# Swapping side chains on a nanobody against an iclR-type domain

The starting design is a nanobody docked against a bacterial HTH iclR-type domain-containing protein, with all three of its CDR loops in contact. The structures and binding outcomes described here all come from computation, not from measurement.

Target: MSQNSDAELTPSSPRFTPVQGQYLAFIYAYTQVLGRPPAEADLQRYFHVTPPSVHQMVLTLERLGLLSRQPGVARSIRLLAPPEALPLLRSPDHQPVKSSVQRY

Starting nanobody: QVQLVESGGGLVQAGASLRLSCAASGSISSIVLSANGWYRQAPGKQRELVAAILSFNDETNYADSVKGRFTISRDRAKNMVYLQMNSLKPEDTAVYYCNFGYYYENRYEKSWGQGTQVTVSS

Backbone model:
């Protein structure tokens, strides 16, 4: 009878949406791979979203206590969520190499 | 699977140049995020990053001790990564390791080369 996975318990619900989780996972992966946090432009390119959309997401994650940053300071994002709580990073669905089926 | 093979190490005099090469072999499948790096480890010291280049946007990152002297570059067609090392100093003596960090099948993985010795005599 454990299949509902404690759905009625507030702490058992995800602390962030799936999209928010992907942003956190990317920030973590990018930092691990390059040794410094991403800039917002790196998020724009990875998620194929506009600069205002990325900025609003970063502000939302900060407000939720999932990251901190220094306003006006590039690459100052620091994750506050523990790495083990992050989802695995997914590739973008819009891989450019072989998605062009309109072409003959 | 990705395998890395370094070459180009050796014994040189201070002030000389060396170019390290790292050949990647194996299949490159769907990769979410990746970077190549060069690390070094001198006897009795911790392994340290020397230089890295991000596949996503070709950004580079250098250790302060090598800025202006070392240059990381890549040849995507040949799957090669290079470290040009100019104005070598005795303190650059170390084993240099090529590194490739990447996400594959939703997992973060790292591959390392075997290392190549660089010795700089005074």

Numbering runs sequentially along each chain, not by an antibody scheme. From CDR1, Leu33 nestles among the target's helical Phe26, Ala29, Tyr30 and Val33, while Val32 rests on the target loop at Leu89 to Ser91. CDR2 faces a more polar patch that includes the target's Arg36, Asp42, Arg45 and Arg75. CDR3 covers target Ala29, Gln32, Val33, Leu88 and Leu89.

Each variant is built from, and compared with, the incumbent: the best design so far. Swaps always refer to the binder.

## 1. S34L

Ser34 in CDR1 only grazes the target's Val33. Should S34L be adopted, the target is predicted to be held more weakly. No reliable pose emerges, and the swap is dropped. Leucine may need more room than this spot offers.

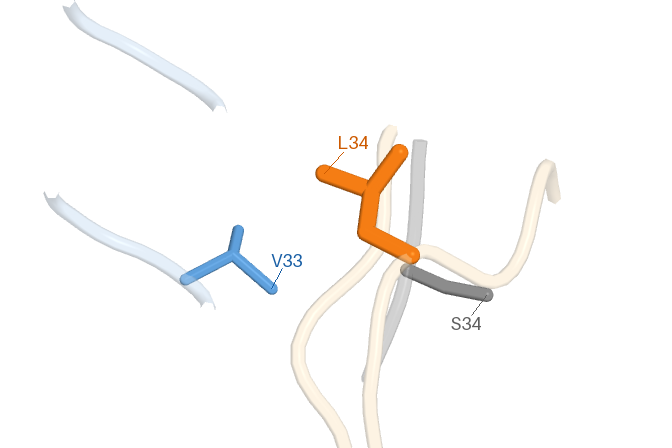
S34L beside target Val33, with the old side chain gray, the new one orange and target residues blue. Here and below, any dashes link polar atoms that lie close in one sampled model; the text goes by what most predictions agree on, which may be fewer bonds.

## 2. L33W+A35V

Leu33 packs against target Phe26, Ala29, Tyr30 and Val33, and Ala35 against Val33. Predicted affinity after L33W+A35V is sharply reduced. The pose becomes uncertain and the incumbent stays. Both swaps add bulk where the surfaces already meet, so either could cause crowding.

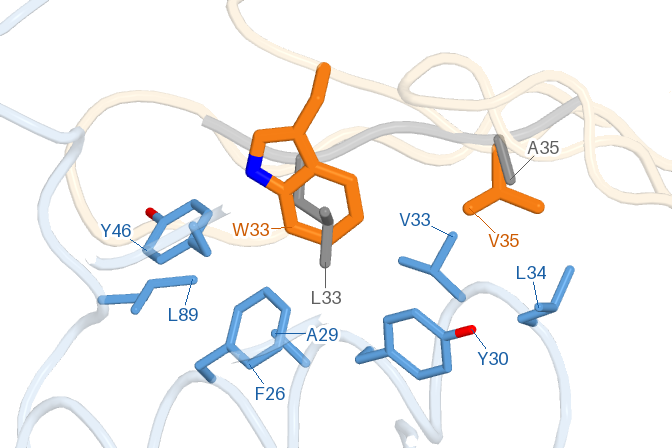
L33W+A35V with target Phe26, Ala29, Tyr30 and Val33.

## 3. L33E+N57L

Leu33 fills its largely nonpolar pocket, and Asn57 in CDR2 hydrogen-bonds to target Asp42. For binding, L33E+N57L is predicted to be detrimental. It gives no dependable pose and is discarded. Burying a carboxylate is generally costly, and leucine cannot replace the hydrogen bond, so both are suspects.

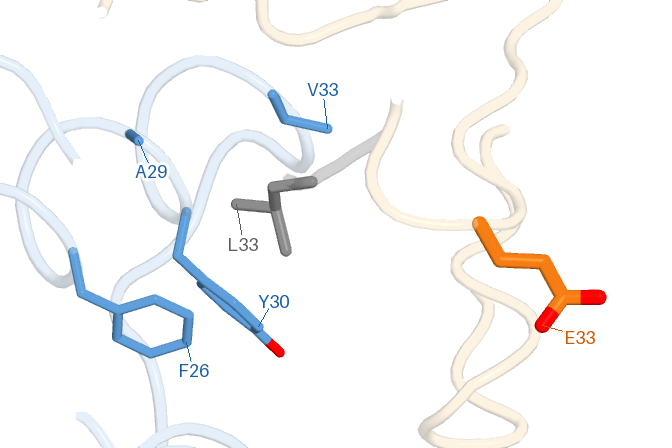
L33E among target Phe26, Ala29, Tyr30 and Val33.

## 4. F56W+Y108D

Phe56 in CDR2 lies against target Arg45 and Tyr46, and Tyr108 in CDR3 against Gln32 and Val33. In the event of F56W+Y108D, modeled affinity falls steeply. The binder finds no convincing placement, and neither swap is kept. Tryptophan may fit poorly, or aspartate may be a bad partner for the target's valine.

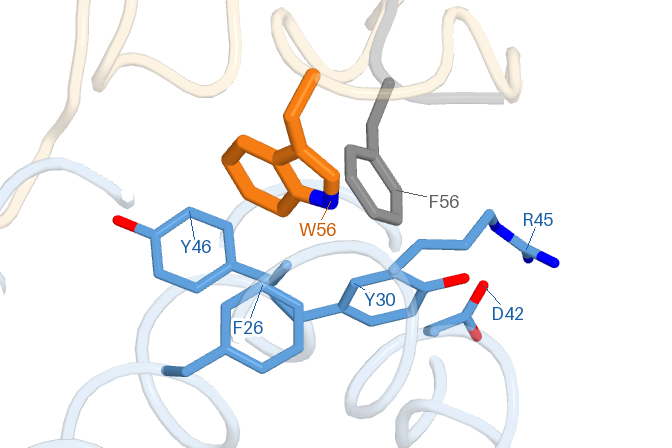
F56W near target Asp42, Arg45 and Tyr46.

## 5. L33F+G101S+N106S

Leu33 occupies its pocket, while in CDR3 Gly101 brushes target Val33 and Asn106 packs against Leu88. When L33F+G101S+N106S is modeled, the complex is about as stable as before, so the incumbent stays.

Phe33 keeps leucine's partners and also reaches target Tyr46 and Leu89. Ser101 packs against Val33, and the binder's Asn61 gains a hydrogen bond to Arg36. However, Ser106 barely reaches Leu88, the binder's Ala35 and Leu54 lose packing, and its Glu59 loses a salt bridge to Arg36. Gains and losses may cancel.

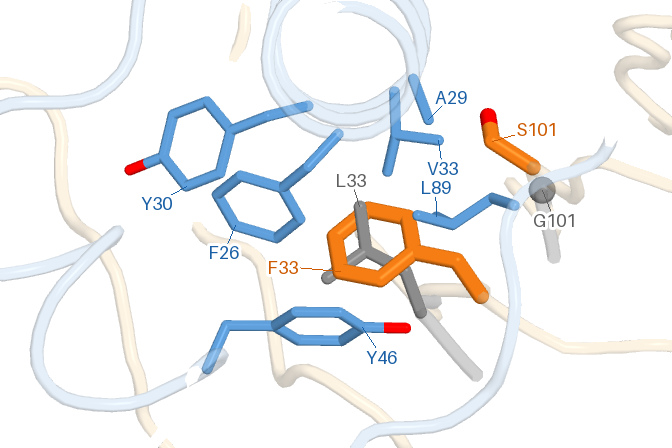
L33F+G101S with target Phe26, Tyr30, Val33, Tyr46 and Leu89.

## 6. V32P+F56W+E59F

Val32 rests on the target loop, and Phe56 on Arg45 and Tyr46. Glu59 hydrogen-bonds to target Tyr30 and pairs with Arg36 and Arg75, though it lies near the like-charged Asp42. With V32P+F56W+E59F, the binder is expected to bind less tightly. The pose is unreliable and all three are dropped. Proline could distort CDR1, or the larger rings could crowd CDR2.

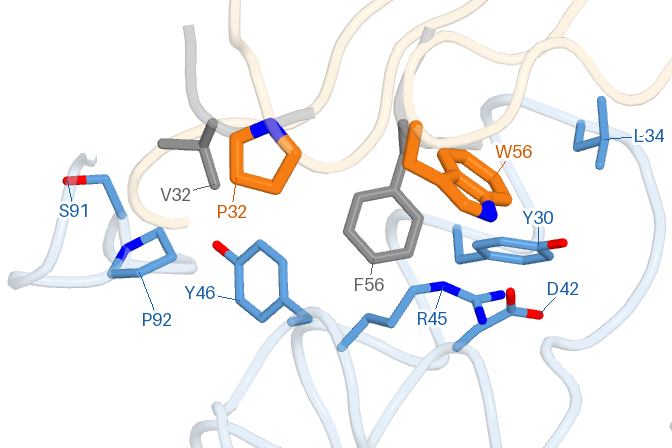
F56W and V32P with target Arg45, Tyr46, Ser91 and Pro92.

## 7. N57S+G101P

Asn57 bonds to target Asp42, and Gly101 just touches Val33. Should N57S+G101P be adopted, the predicted hold on the target is much weaker. No trustworthy pose is found, and the incumbent remains. Replacing flexible glycine with rigid proline may reshape CDR3, though the serine's share is unknown.

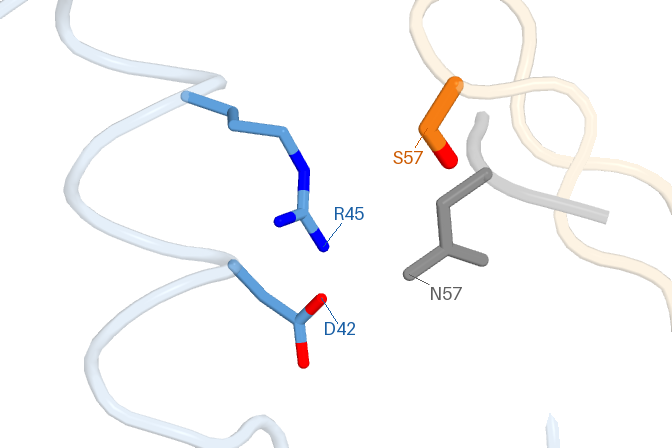
N57S near target Asp42 and Arg45.

## 8. V32L+Y103F

Val32 contacts target Leu89, Arg90 and Ser91, and Tyr103 in CDR3 contacts Ala29 and Leu89. Computed affinity after V32L+Y103F is essentially unchanged, and the pair is not kept. Leu32 retains the same partners. Phe103 leaves Leu89 and packs against target Tyr28, Ala29, Gln32 and Val33, which suggests that the ring can sit here without its hydroxyl.

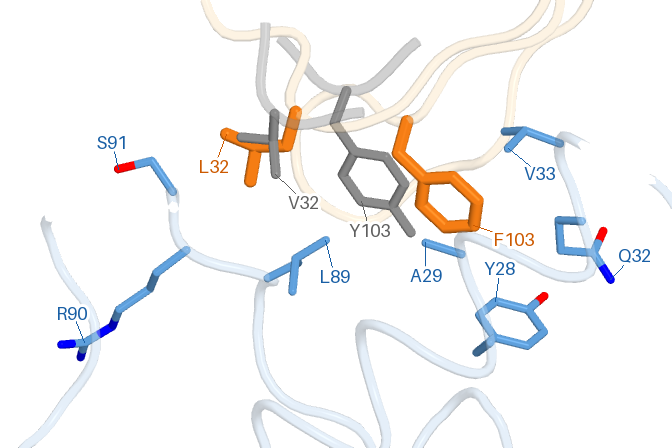
V32L+Y103F with target Tyr28, Ala29, Gln32, Val33 and Leu89 to Ser91.

## 9. Y104L

Tyr104 in CDR3 makes no lasting contact with the target. For binding, Y104L is predicted to be beneficial, and this variant becomes the incumbent. Leu104 makes no lasting contact either, and the binder's Asn106 loses its packing against target Leu88. The contacts do not explain the gain, although an effect on loop shape is possible.

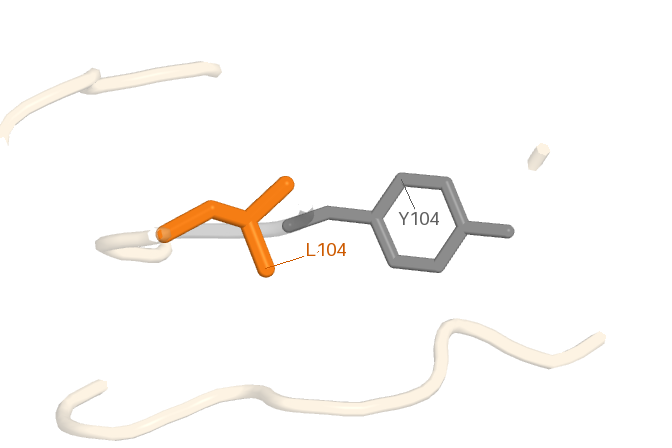
Y104L, with no target residue near enough to be drawn.

## 10. L33F+I53P

Leu33 sits in its pocket, and Ile53 in CDR2 grazes target Leu34. In the event of L33F+I53P, affinity is expected to drop greatly. The variant has no reliable pose and is set aside. Phe33 was tolerated in variant 5, with different companions, so suspicion falls on proline disturbing the CDR2 backbone.

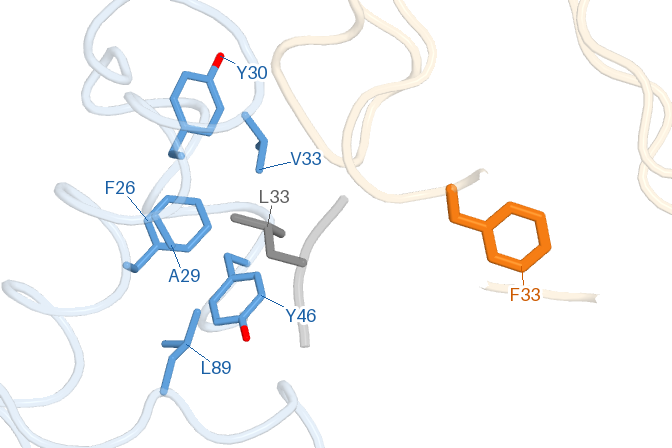
L33F with target Phe26, Tyr30, Val33, Tyr46 and Leu89.

## 11. L33I+I53G

The same positions change: Leu33 in the pocket and Ile53 at the edge of target Leu34. When L33I+I53G is modeled, the complex is strongly destabilized. Its pose is uncertain, and the incumbent stays. Ile53 may support CDR2 in a way neither glycine nor proline can, but isoleucine's branching could also misfit at position 33.

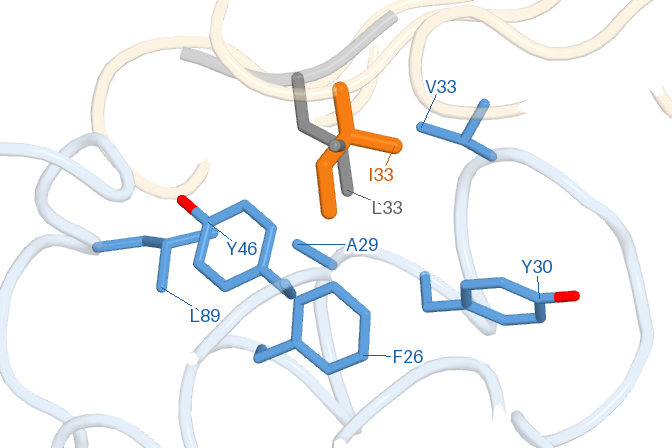
L33I with target Phe26, Ala29, Tyr30 and Val33.

## 12. N57D+E59V

In the incumbent, Asn57 only brushes target Arg45. Glu59 hydrogen-bonds to Tyr30 and pairs with Arg45 and Arg75, still close to Asp42. With N57D+E59V, the binder is expected to bind more tightly, and both swaps are carried forward.

Asp57 now forms the salt bridge to target Arg45, though it too is near Asp42. Val59 lightly touches Tyr30, Leu34 and the three arginines. The negative charge may be better placed at 57, but the two swaps cannot be credited separately.

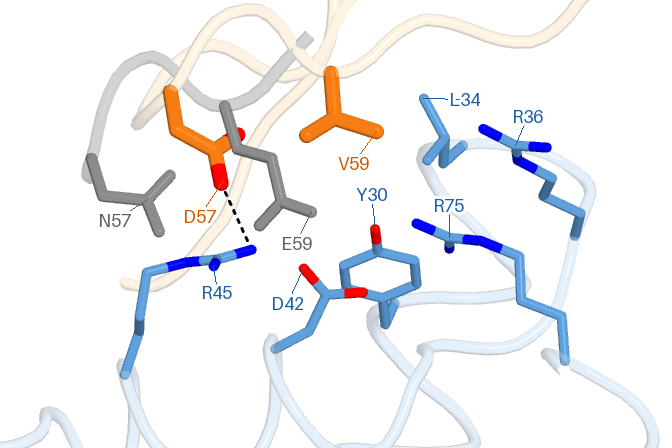
N57D+E59V with target Tyr30, Arg36, Asp42, Arg45 and Arg75.

## 13. Y108L

Tyr108 packs against target Gln32 and Val33 and now hydrogen-bonds to the Gln32 backbone. Should Y108L be adopted, the target is predicted to be held about equally tightly, so the incumbent stays. Leu108 keeps the packing without the bond. Elsewhere, the binder's Phe56 gains packing against target Arg45, and its Tyr103 against Leu89. The hydrogen bond appears dispensable.

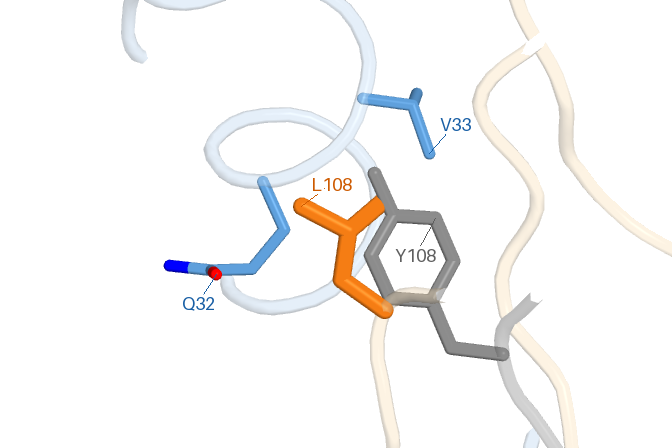
Y108L against target Gln32 and Val33.

## 14. I28V+G101A

Ile28 in CDR1 has no steady target contact, and Gly101 skims target Val33. Predicted affinity after I28V+G101A is improved, making this the incumbent. Val28 stays clear of the target, while Ala101 packs against Val33. The added methyl may fill a small gap or steady the loop, though Val28 could contribute indirectly.

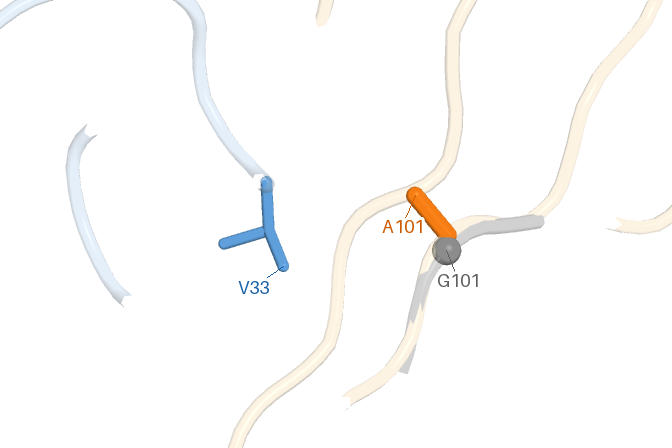
G101A beside target Val33.

## 15. S29P+Y103W+Y108L

Ser29 in CDR1 makes no steady contact. Tyr103 packs against target Ala29 and Gln32, and Tyr108 against Gln32 and Val33, with its bond to the Gln32 backbone. For binding, S29P+Y103W+Y108L is predicted to be beneficial, and all three are kept.

Trp103 spans target Tyr28, Ala29, Gln32, Val33 and Leu89. Leu108 retains its packing, and Pro29 stays off the target. The binder's Asn106 gains hydrogen bonds to the backbone of target Leu86 and Pro87, and its Leu54 packs against Leu34. In exchange, binder Leu33 and Ala101 lose packing against Val33, and Ala52 against Leu34. Since Y108L alone was neutral, the broader ring is a plausible cause, but proline may also help by stiffening CDR1.

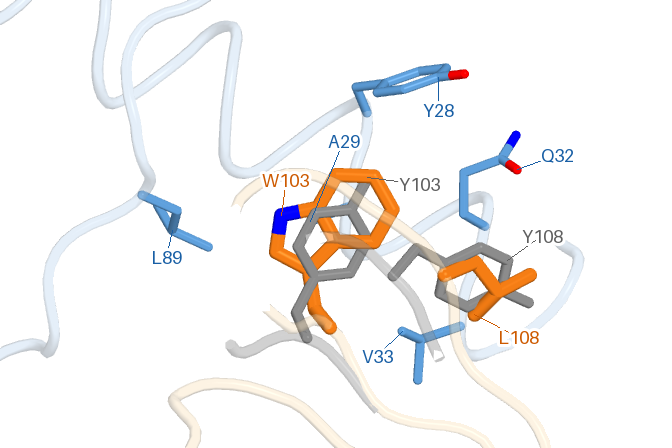
Y103W+Y108L with target Tyr28, Ala29, Gln32, Val33 and Leu89.

## 16. L33K

Leu33 now packs against target Phe26, Ala29 and Tyr30. In the event of L33K, modeled affinity decreases sharply. No credible pose remains, and the swap is dropped. This isolated change suggests that the pocket resists a buried charge, consistent with the glutamate in variant 3.

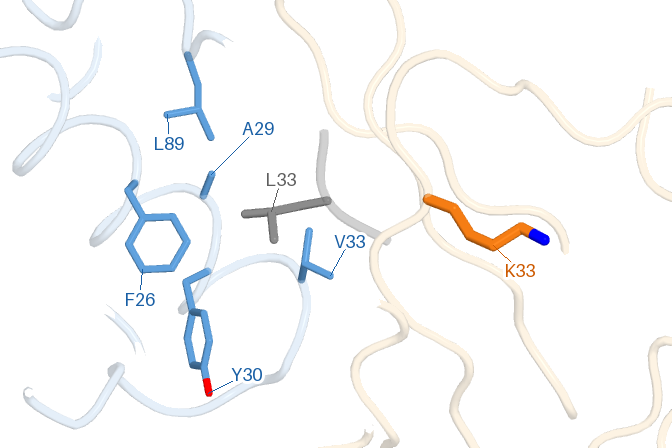
L33K among target Phe26, Ala29, Tyr30 and Val33.

## 17. I31V+E105R

Ile31 in CDR1 has no steady contact, and Glu105 in CDR3 grazes target Leu88. When I31V+E105R is modeled, the complex is largely unaffected, and the incumbent stays. Val31 remains out of contact and Arg105 still only grazes Leu88. The charge reversal probably matters little because it lies at the rim.

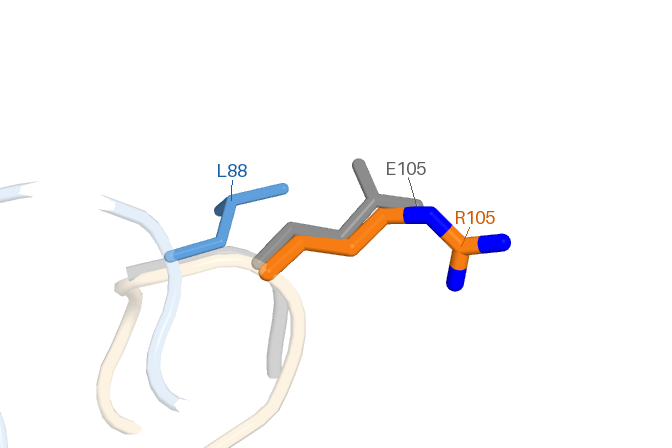
E105R near target Leu88.

## What this target wants

The best design is variant 15, which carries I28V+S29P+N57D+E59V+G101A+Y103W+Y104L+Y108L. It has a confidently modeled interface and is predicted to bind far better than the start.

Final nanobody: QVQLVESGGGLVQAGASLRLSCAASGSVPSIVLSANGWYRQAPGKQRELVAAILSFDDVTNYADSVKGRFTISRDRAKNMVYLQMNSLKPEDTAVYYCNFAYWLENRLEKSWGQGTQVTVSS

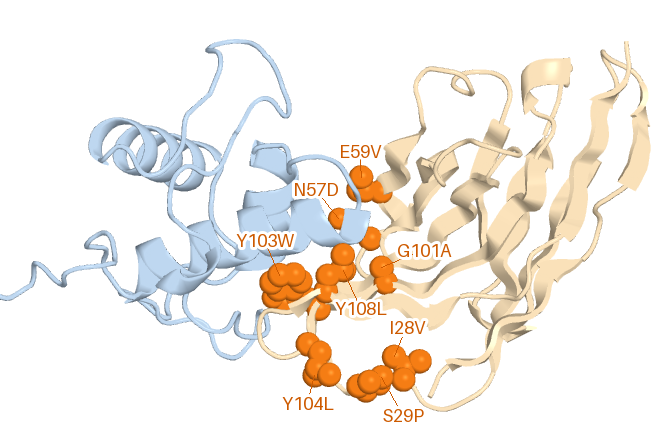
The final complex, with the target pale blue, the binder pale orange and side chains that differ from the start as orange spheres.

The predictions favor nonpolar cover for the target's helical stretch from Phe26 to Leu34. On the binder, that means leucine at 33, a broad aromatic ring at 103, leucine or tyrosine at 108, and small residues at 35 and 101, with Leu54 against target Tyr30 and Leu34.

At the polar patch, they favor Asp57 facing target Arg45, together with Val59, while Phe56 lies against Arg45 and Tyr46. The binder's Thr60 and Asn61 add hydrogen bonds to target Arg36 and the Leu34 backbone, and its Val32 and Asn106 hold the target loop from Leu86 to Ser91. Positions off the interface can matter too, as Leu104 shows.

The predictions argue most directly against lysine at binder position 33 and leucine at 34. With less certainty, because these swaps came in combinations, they disfavor acids at 33 or 108, tryptophan at 33 or 56, proline at 32, 53 or 101, and glycine at 53.